# Designing a minibinder for a TfoX C-terminal domain-containing protein

The target is a bacterial TfoX C-terminal domain-containing protein.

Target sequence: MKQNRKLIELRNIGKKIAVRLNEVGIFSENELRVIGPAEAHRMIKKKYANEVLPVCYYLYSFEGALKDKHWNEIDENRKRELRNQIS

Starting binder sequence: VPDYDEYIERLEAGGGLSPSERIERANRAAQSIVSLLQNLDLSPEEERALNESLVRLENVEERAREELAQ

Co-folded model of the target and the binder:
């Protein structure tokens, strides 16, 4: 696809999360896709090491953004794969 | 901003609910909390509390799924 959406245009990505993605060098759909959901989550966690980062609000939201799915609609096997990638 | 502590405490305690019921309720509460985080201008303290609530709900779901797998 030639379209490269702004982060805020992606499903699951609100203003707060878009700002945190920007802070780790991710500014667009294509950049999020290249980095991937797990690495994006780890990069934000490294910057915010003293905060808890719920996987539904970050990890699953990034995956759903790239697949145009609500974070809650990601299948359980895929959720488990994603969690394993950030452990 | 809603306070989910009592509701989550009841789910953590099991509350006489089946594992499937606990999964559904935890998941629905998580959806509500994510909506608050996305749609409201929250203080840092409110955001932290809601993020902590989400992690507690994740643990409720994981424990209940482990029960179903046994």
């Amino acid at each position: 696809m030639k379209q490269n959406r702004k982060l805020i245009e992606l499903r699951n990505i609100g203003k707060k999360i878009a700002v945190r993605l920007n802070e780790v060098g991710i500014f667009s759909e294509n950049e999020l896709r290249v980095i991937g959901p797990a690495e994006a989550h780890r990069m934000i966690k490294k910057k915010y090491a003293n905060e808890v980062l719920p996987v539904c609000y970050y990890l699953y939201s990034f995956e759903g953004a790239l697949k145009d799915k609500h974070w809650n609609e990601i299948d359980e096997n895929r959720k488990r794969e994603l969690r394993n990638q950030i452990s | 901003v809603p306070d989910y502590d009592e509701y989550i405490e009841r789910l953590e305690a099991g509350g006489g609910l089946s594992p499937s019921e606990r999964i559904e309720r935890a998941n629905r509460a998580a959806q509500s909390i994510v909506s608050l985080l996305q749609n409201l201008d929250l203080s840092p303290e409110e955001e932290r509390a809601l993020n902590e609530s989400l992690v507690r709900l994740e643990n409720v779901e994981e424990r209940a799924r482990e029960e179903l797998a046994q």

Every structure and binding effect described here is a computer prediction, not a measurement.

## Around target Pro54 and Cys56

What does Leu54Val do in the binder's third helix, where the leucine rests against target Pro54 and Cys56?

It is expected to enhance affinity, and this variant becomes the current lead. The valine touches only target Pro54, while binder Glu52 gains contact with target Val52 and binder Glu58 with target Cys56. A shorter side chain may let its neighbours settle closer.

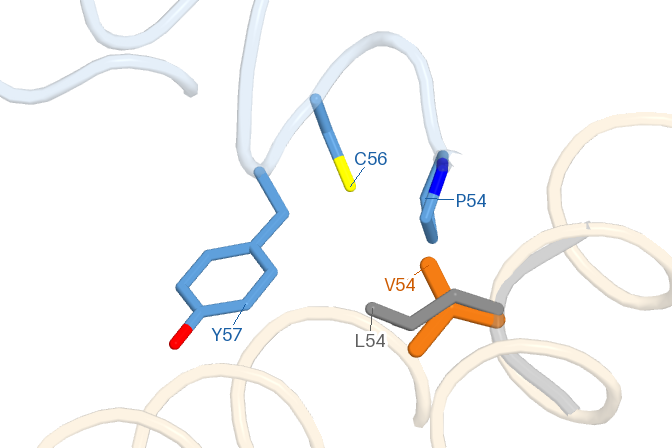
Binder Leu54Val, with the old side chain in gray, the new one in orange, and target Pro54, Cys56 and Tyr57 in blue. Dashes in these pictures mark polar contacts in a single prediction; only those that persist from model to model count as bonds in the text.

Binder Glu58 lies against target Pro54, Val55 and Cys56 and hydrogen-bonds to the backbone of the latter two. How does Glu58Gln fare?

Predicted binding is reduced, so the glutamate stays. Glutamine keeps only the contact with target Cys56. The lost hydrogen bonds are at the start of a target helix, where exposed backbone NH groups probably prefer a negative carboxylate to a neutral amide of similar size.

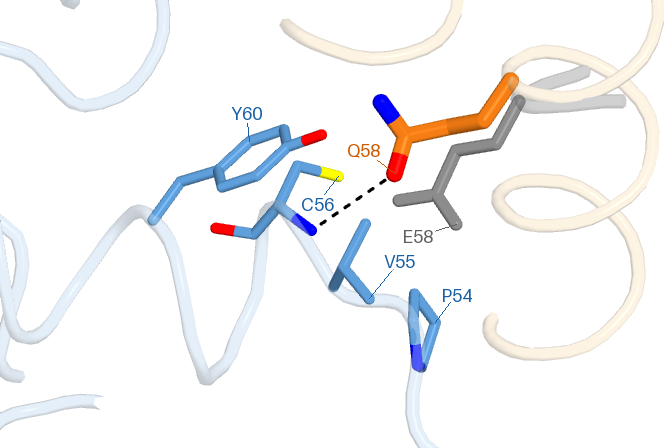
Binder Glu58Gln beside target Pro54, Val55, Cys56 and Tyr60.

What if Glu58Trp replaces that same backbone-bonding glutamate with a large aromatic residue?

The variant comes out far behind the current lead in the prediction. It cannot be placed reliably on the target, so its contacts are unknown. Tryptophan plausibly crowds the site while failing to accept the glutamate's hydrogen bonds.

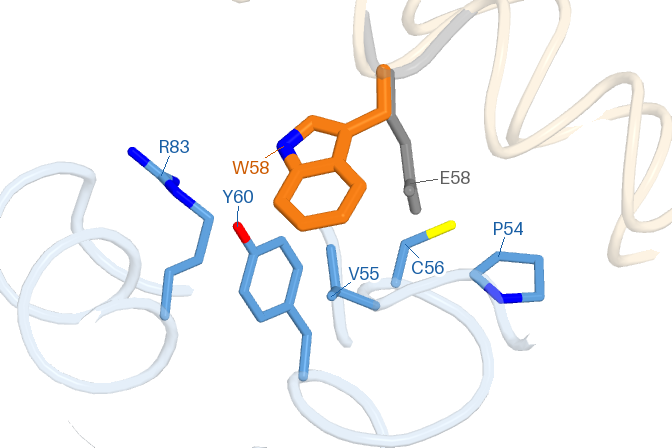
Binder Glu58Trp, laid onto the earlier design's pose, near target Pro54, Val55 and Cys56.

Binder Glu52 touches target Val52, and binder Glu58 holds the nearby target backbone. What follows from combining Glu52Asp and Glu58Lys?

The pair is predicted to destabilize the complex greatly, and no dependable binding arrangement emerges. A positive lysine should suit backbone NH groups poorly, but this trial cannot divide the loss between the two mutations.

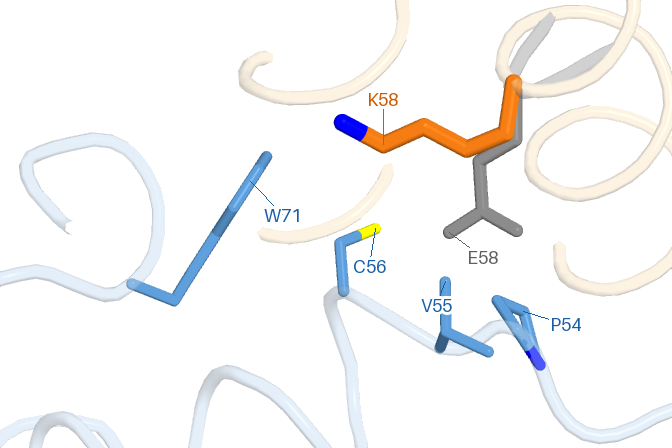
Binder Glu58Lys, overlaid on the earlier design's pose, with target Pro54, Val55, Cys56 and Trp71.

## Target Trp71, target Lys16 and a binder loop

In the binder's second helix, Gln31 sits against target Trp71 and Asn72. What is the effect of Gln31Val?

Predicted binding is improved, and the mutation joins Leu54Val in the current lead. Valine touches the same target residues, so the contacts alone do not explain the gain. Its compact, nonpolar side chain may suit the tryptophan ring better than a flexible, polar glutamine does.

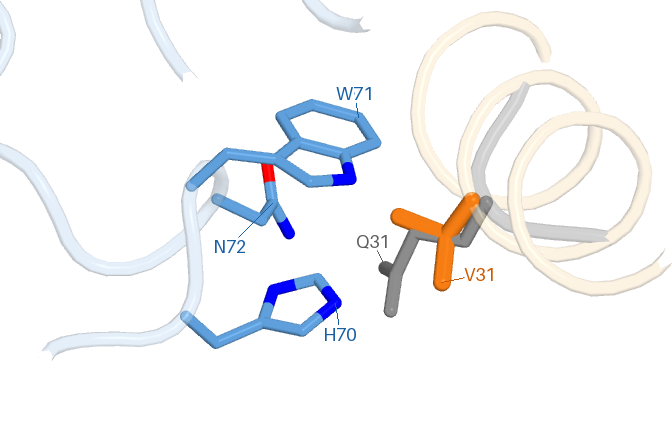
Binder Gln31Val next to target His70, Trp71 and Asn72.

Binder Glu47 forms a salt bridge with target Lys16, while binder Glu52 leans on target Val52. What happens when Glu47Arg and Glu52Arg reverse both charges?

Together they are expected to reduce affinity sharply. Binder Arg47 hydrogen-bonds to target Tyr57 but presses its positive charge against target Lys16, and binder Arg52 only grazes target Val52. Trading attraction for repulsion is a likely cause, although neither mutation is tested alone.

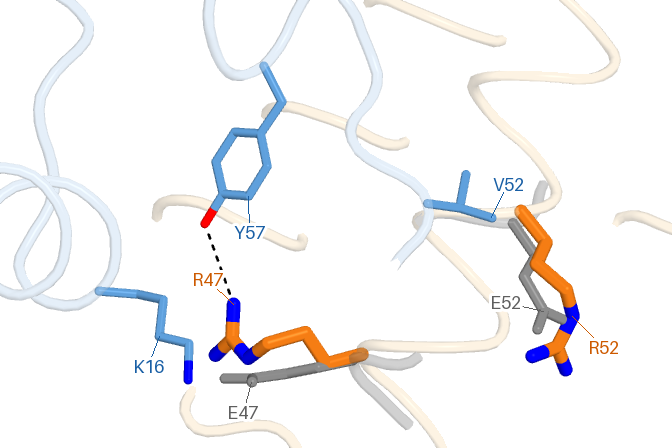
Binder Glu47Arg and Glu52Arg with target Lys16, Val52 and Tyr57.

How does the binder respond to Val31Ala, which shortens the side chain touching target Trp71 and Asn72?

It comes out behind in the prediction, and valine is retained. Alanine still meets target Trp71 but no longer reaches Asn72, although binder Gln38 picks up contact with target Tyr57. The position seems to suit a nonpolar group large enough to cover both partners.

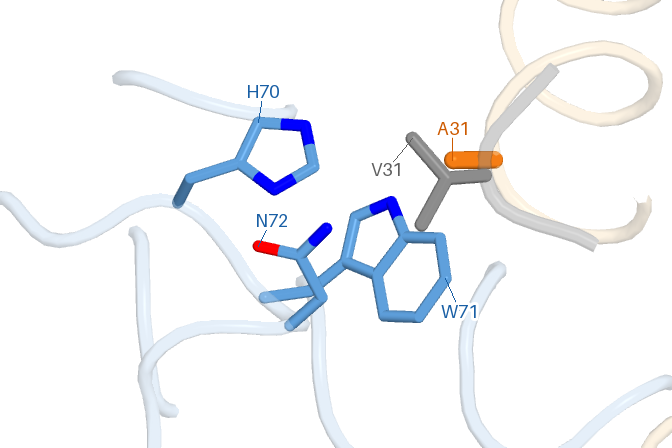
Binder Val31Ala beside target His70, Trp71 and Asn72.

Binder Leu40 lies in a loop and has no lasting contact with the target. What does Leu40Val do?

Predicted binding is essentially unchanged, and the current lead keeps its leucine. Valine does not engage the target either, which probably explains why this conservative swap matters so little.

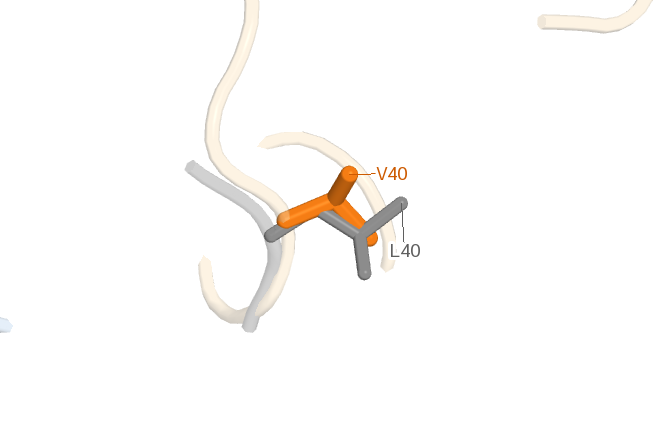
Binder Leu40Val, with no target residue close enough to be drawn.

## Target Glu76, Tyr57 and Lys16, and the binder's first helix

Arg65, in the binder's third helix, lies along target Glu76 and forms a salt bridge with it. What comes of Arg65Leu?

Predicted binding is greatly reduced. Leucine hardly reaches target Glu76 and has no charge to pair with it. A shorter, nonpolar side chain appears to be a poor match for this acidic spot.

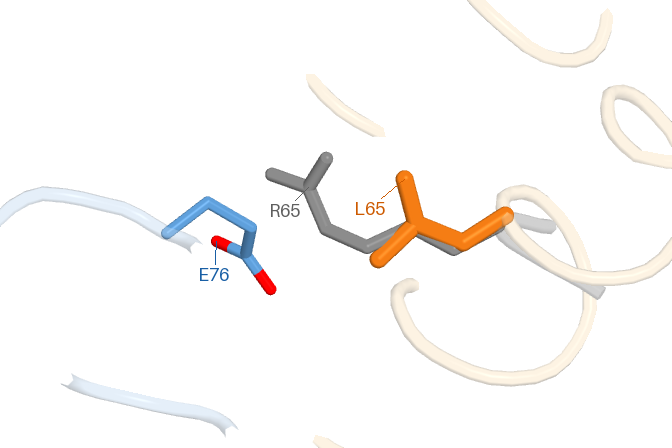
Binder Arg65Leu with target Glu76.

Binder Leu37 touches target Tyr57 and makes a backbone hydrogen bond to it, while binder Glu47 pairs with target Lys16. How do Leu37Tyr and Glu47Arg perform together?

They come out far behind in the prediction, with no trustworthy placement on the target. Arginine may again repel target Lys16, and the bulkier tyrosine may crowd target Tyr57, but the share of each is unknown.

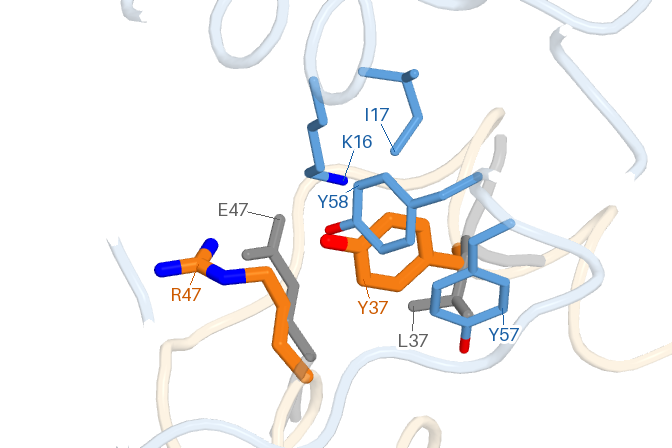
Binder Leu37Tyr and Glu47Arg with target Lys16, Ile17, Tyr57 and Tyr58.

What about Ala13Ser in the binder's first helix, where the alanine makes no consistent contact with the target?

Expected affinity stays about the same, and the mutation is not carried forward. Serine also stays clear of the interface, so its added hydroxyl presumably finds no partner on the target.

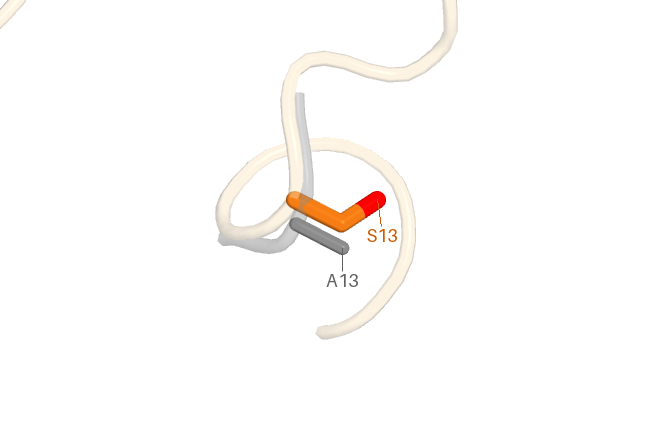
Binder Ala13Ser, with no target residue near enough to show.

What happens when Arg65Tyr puts an aromatic ring in place of the binder arginine that pairs with target Glu76?

The mutation is predicted to destabilize the complex severely. Tyrosine still rests against target Glu76, but the salt bridge is gone. Together with the leucine result, this suggests that the positive charge matters more than simply reaching the glutamate.

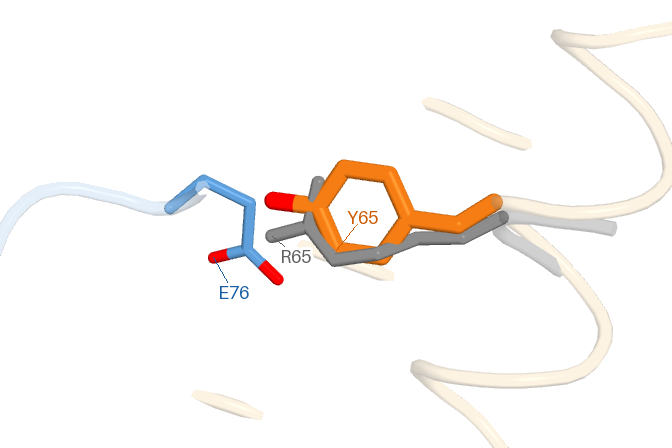
Binder Arg65Tyr beside target Glu76.

Glu47Ser swaps the binder's salt-bridge partner for target Lys16 for a small, neutral residue. How does it compare with the current lead?

It is expected to reduce affinity. Serine makes no sustained contact with the target, though binder Gln38 gains one with target Tyr57. Because only one residue changes, this trial points more directly than the paired mutations to the value of the salt bridge.

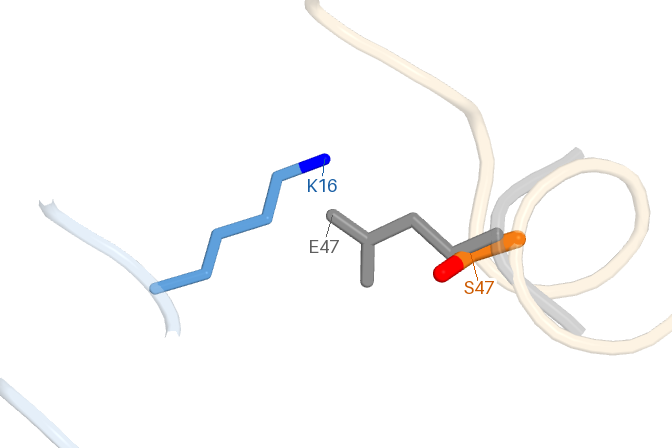
Binder Glu47Ser with target Lys16.

Asn27, in the binder's second helix, hydrogen-bonds to target Asn72. What does Asn27Glu bring?

This variant comes out behind in the prediction. The hydrogen bond disappears, and the new carboxylate sits near target Glu76. Both the lost bond and the repulsion between like charges probably contribute.

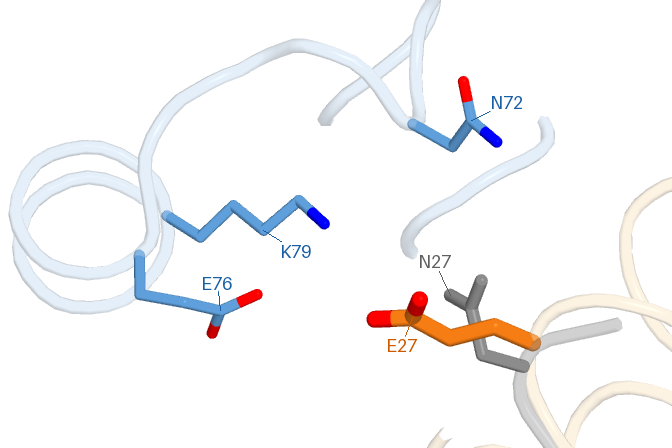
Binder Asn27Glu near target Asn72, Glu76 and Lys79.

How does Arg65Val fare, with a short, branched side chain replacing the binder arginine that bridges to target Glu76?

It is expected to reduce affinity by a wide margin. Valine has no steady hold on the target, and a new salt bridge between binder Glu62 and target Arg83 apparently fails to compensate. As with leucine and tyrosine, the missing charge pair at target Glu76 is the likely cause.

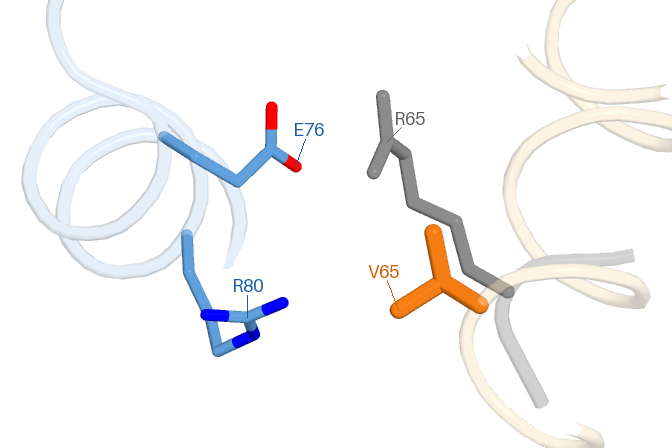
Binder Arg65Val with target Glu76 and Arg80.

What is the result of Glu47Trp, which exchanges the binder glutamate paired with target Lys16 for a broad ring?

Predicted binding is reduced. Tryptophan lies against target Lys16 without a salt bridge, and binder Gln38 gains contact with target Tyr57. Meanwhile binder Val34, Glu52 and Arg65 lose their packing against target Tyr57, Val52 and Glu76, respectively. Beyond removing the charge, the bulky ring may shift how the binder sits.

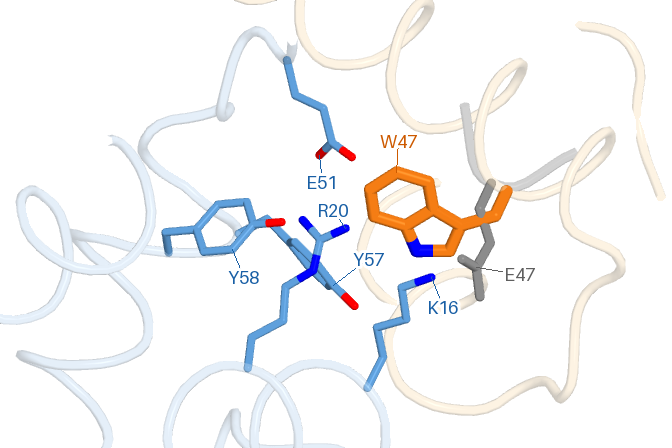
Binder Glu47Trp among target Lys16, Arg20, Glu51, Tyr57 and Tyr58.

And if Glu47Trp and Arg65Tyr are combined, changing the binder's partners for both target Lys16 and target Glu76?

The double mutant comes out far behind in the prediction. Binder Trp47 touches target Lys16 and Tyr57, and binder Tyr65 touches target Glu76, but neither salt bridge survives. Arg65Tyr already causes a large predicted loss alone, and aromatic packing seems unable to replace charge pairing at either site.

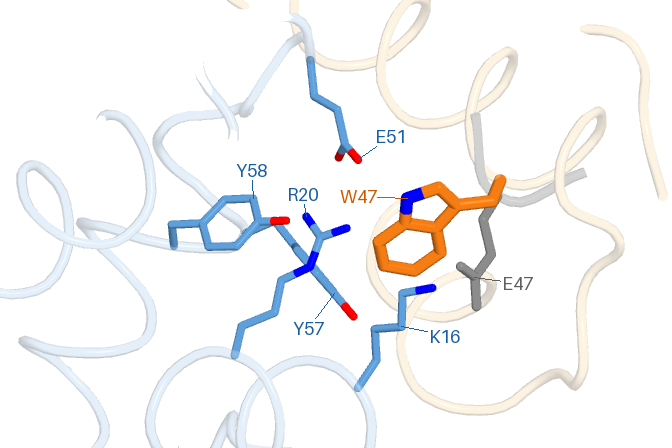
Binder Glu47Trp with target Lys16, Arg20, Glu51, Tyr57 and Tyr58.

## Around target Val55 and Asn12

Binder Glu58 touches target Pro54, Val55 and Cys56 and bonds to the backbone there. What does Glu58Phe do?

It is predicted to destabilize the complex strongly. Phenylalanine meets target Val55 and Arg83 but makes none of the hydrogen bonds. Binder Glu52 also loses target Val52, while binder Gln38 gains target Tyr57. Every replacement tried here is consistent with a site that prefers a carboxylate.

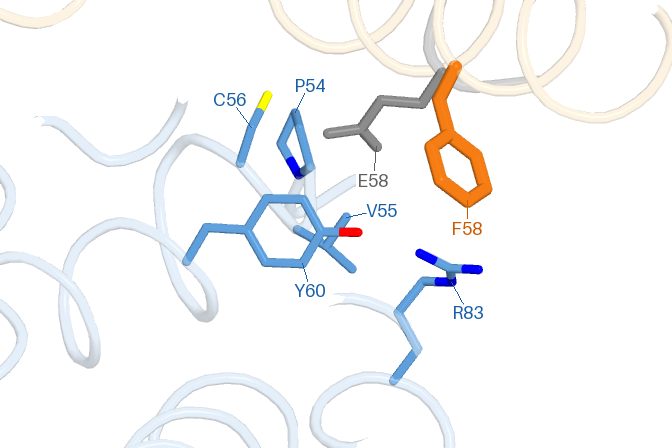
Binder Glu58Phe beside target Pro54, Val55, Cys56, Tyr60 and Arg83.

Tyr7 in the binder's first helix has no regular target contact, and Gln38 in its second helix hydrogen-bonds to the backbone of target Asn12. What follows from Tyr7Pro with Gln38Met?

The pair is predicted to stabilize the complex, and both mutations enter the current lead. Binder Met38 gives up the hydrogen bond and nestles against target Asn12 and Tyr57, while binder Pro7 stays off the target. Nonpolar packing by methionine is a plausible explanation, but neither mutation is isolated, and proline could act indirectly by altering the first helix.

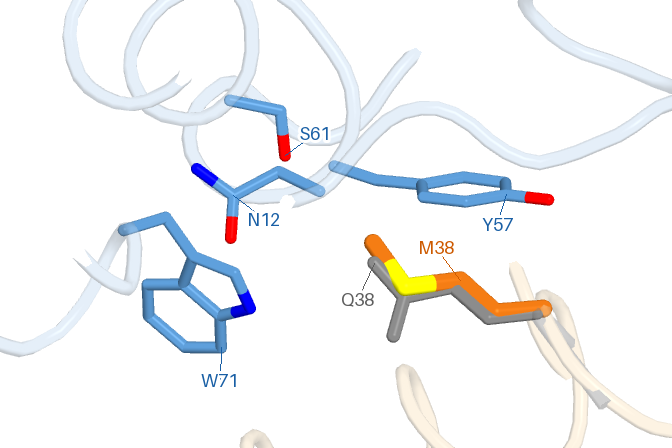
Binder Gln38Met with target Asn12, Tyr57, Ser61 and Trp71.

## The whole interface

The best design overall carries Tyr7Pro, Gln31Val, Gln38Met and Leu54Val. It comes out far ahead of the starting binder in the prediction, and its interface is modelled with confidence.

Final binder sequence: VPDYDEPIERLEAGGGLSPSERIERANRAAVSIVSLLMNLDLSPEEERALNESVVRLENVEERAREELAQ

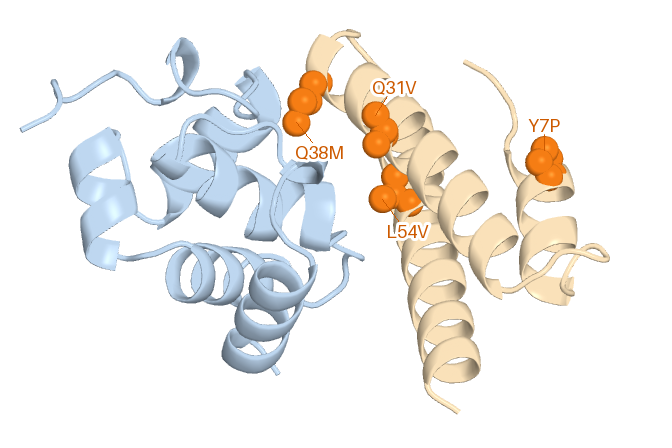
The final complex, with the target in pale blue, the binder in pale orange, and side chains that differ from the start as orange spheres.

The predictions favor a binder whose second and third helices combine matched charges with close nonpolar packing. The charged anchors are binder Glu58 at the backbone of target Val55 and Cys56, binder Arg65 opposite target Glu76, and binder Glu47 opposite target Lys16. Among single mutations, the largest predicted losses come at binder positions 58 and 65. At binder position 27, a neutral asparagine bonding to target Asn72 is preferred to glutamate.

For packing, the predictions favor valine at binder position 31, against target Trp71 and Asn72, and at binder position 54, against target Pro54. Binder Val34, Leu37 and Met38 gather around target Tyr57, though the methionine is supported only alongside Tyr7Pro. Binder Asn51, Glu52 and Val55 cover the target loop at Val52 and Pro54, but their individual preferences are untested. Conservative changes at binder positions 13 and 40 make little predicted difference.

The predictions argue against neutralizing or reversing the charged anchors, replacing them with aromatic bulk, placing an acid near target Glu76, and trimming binder position 31 to alanine.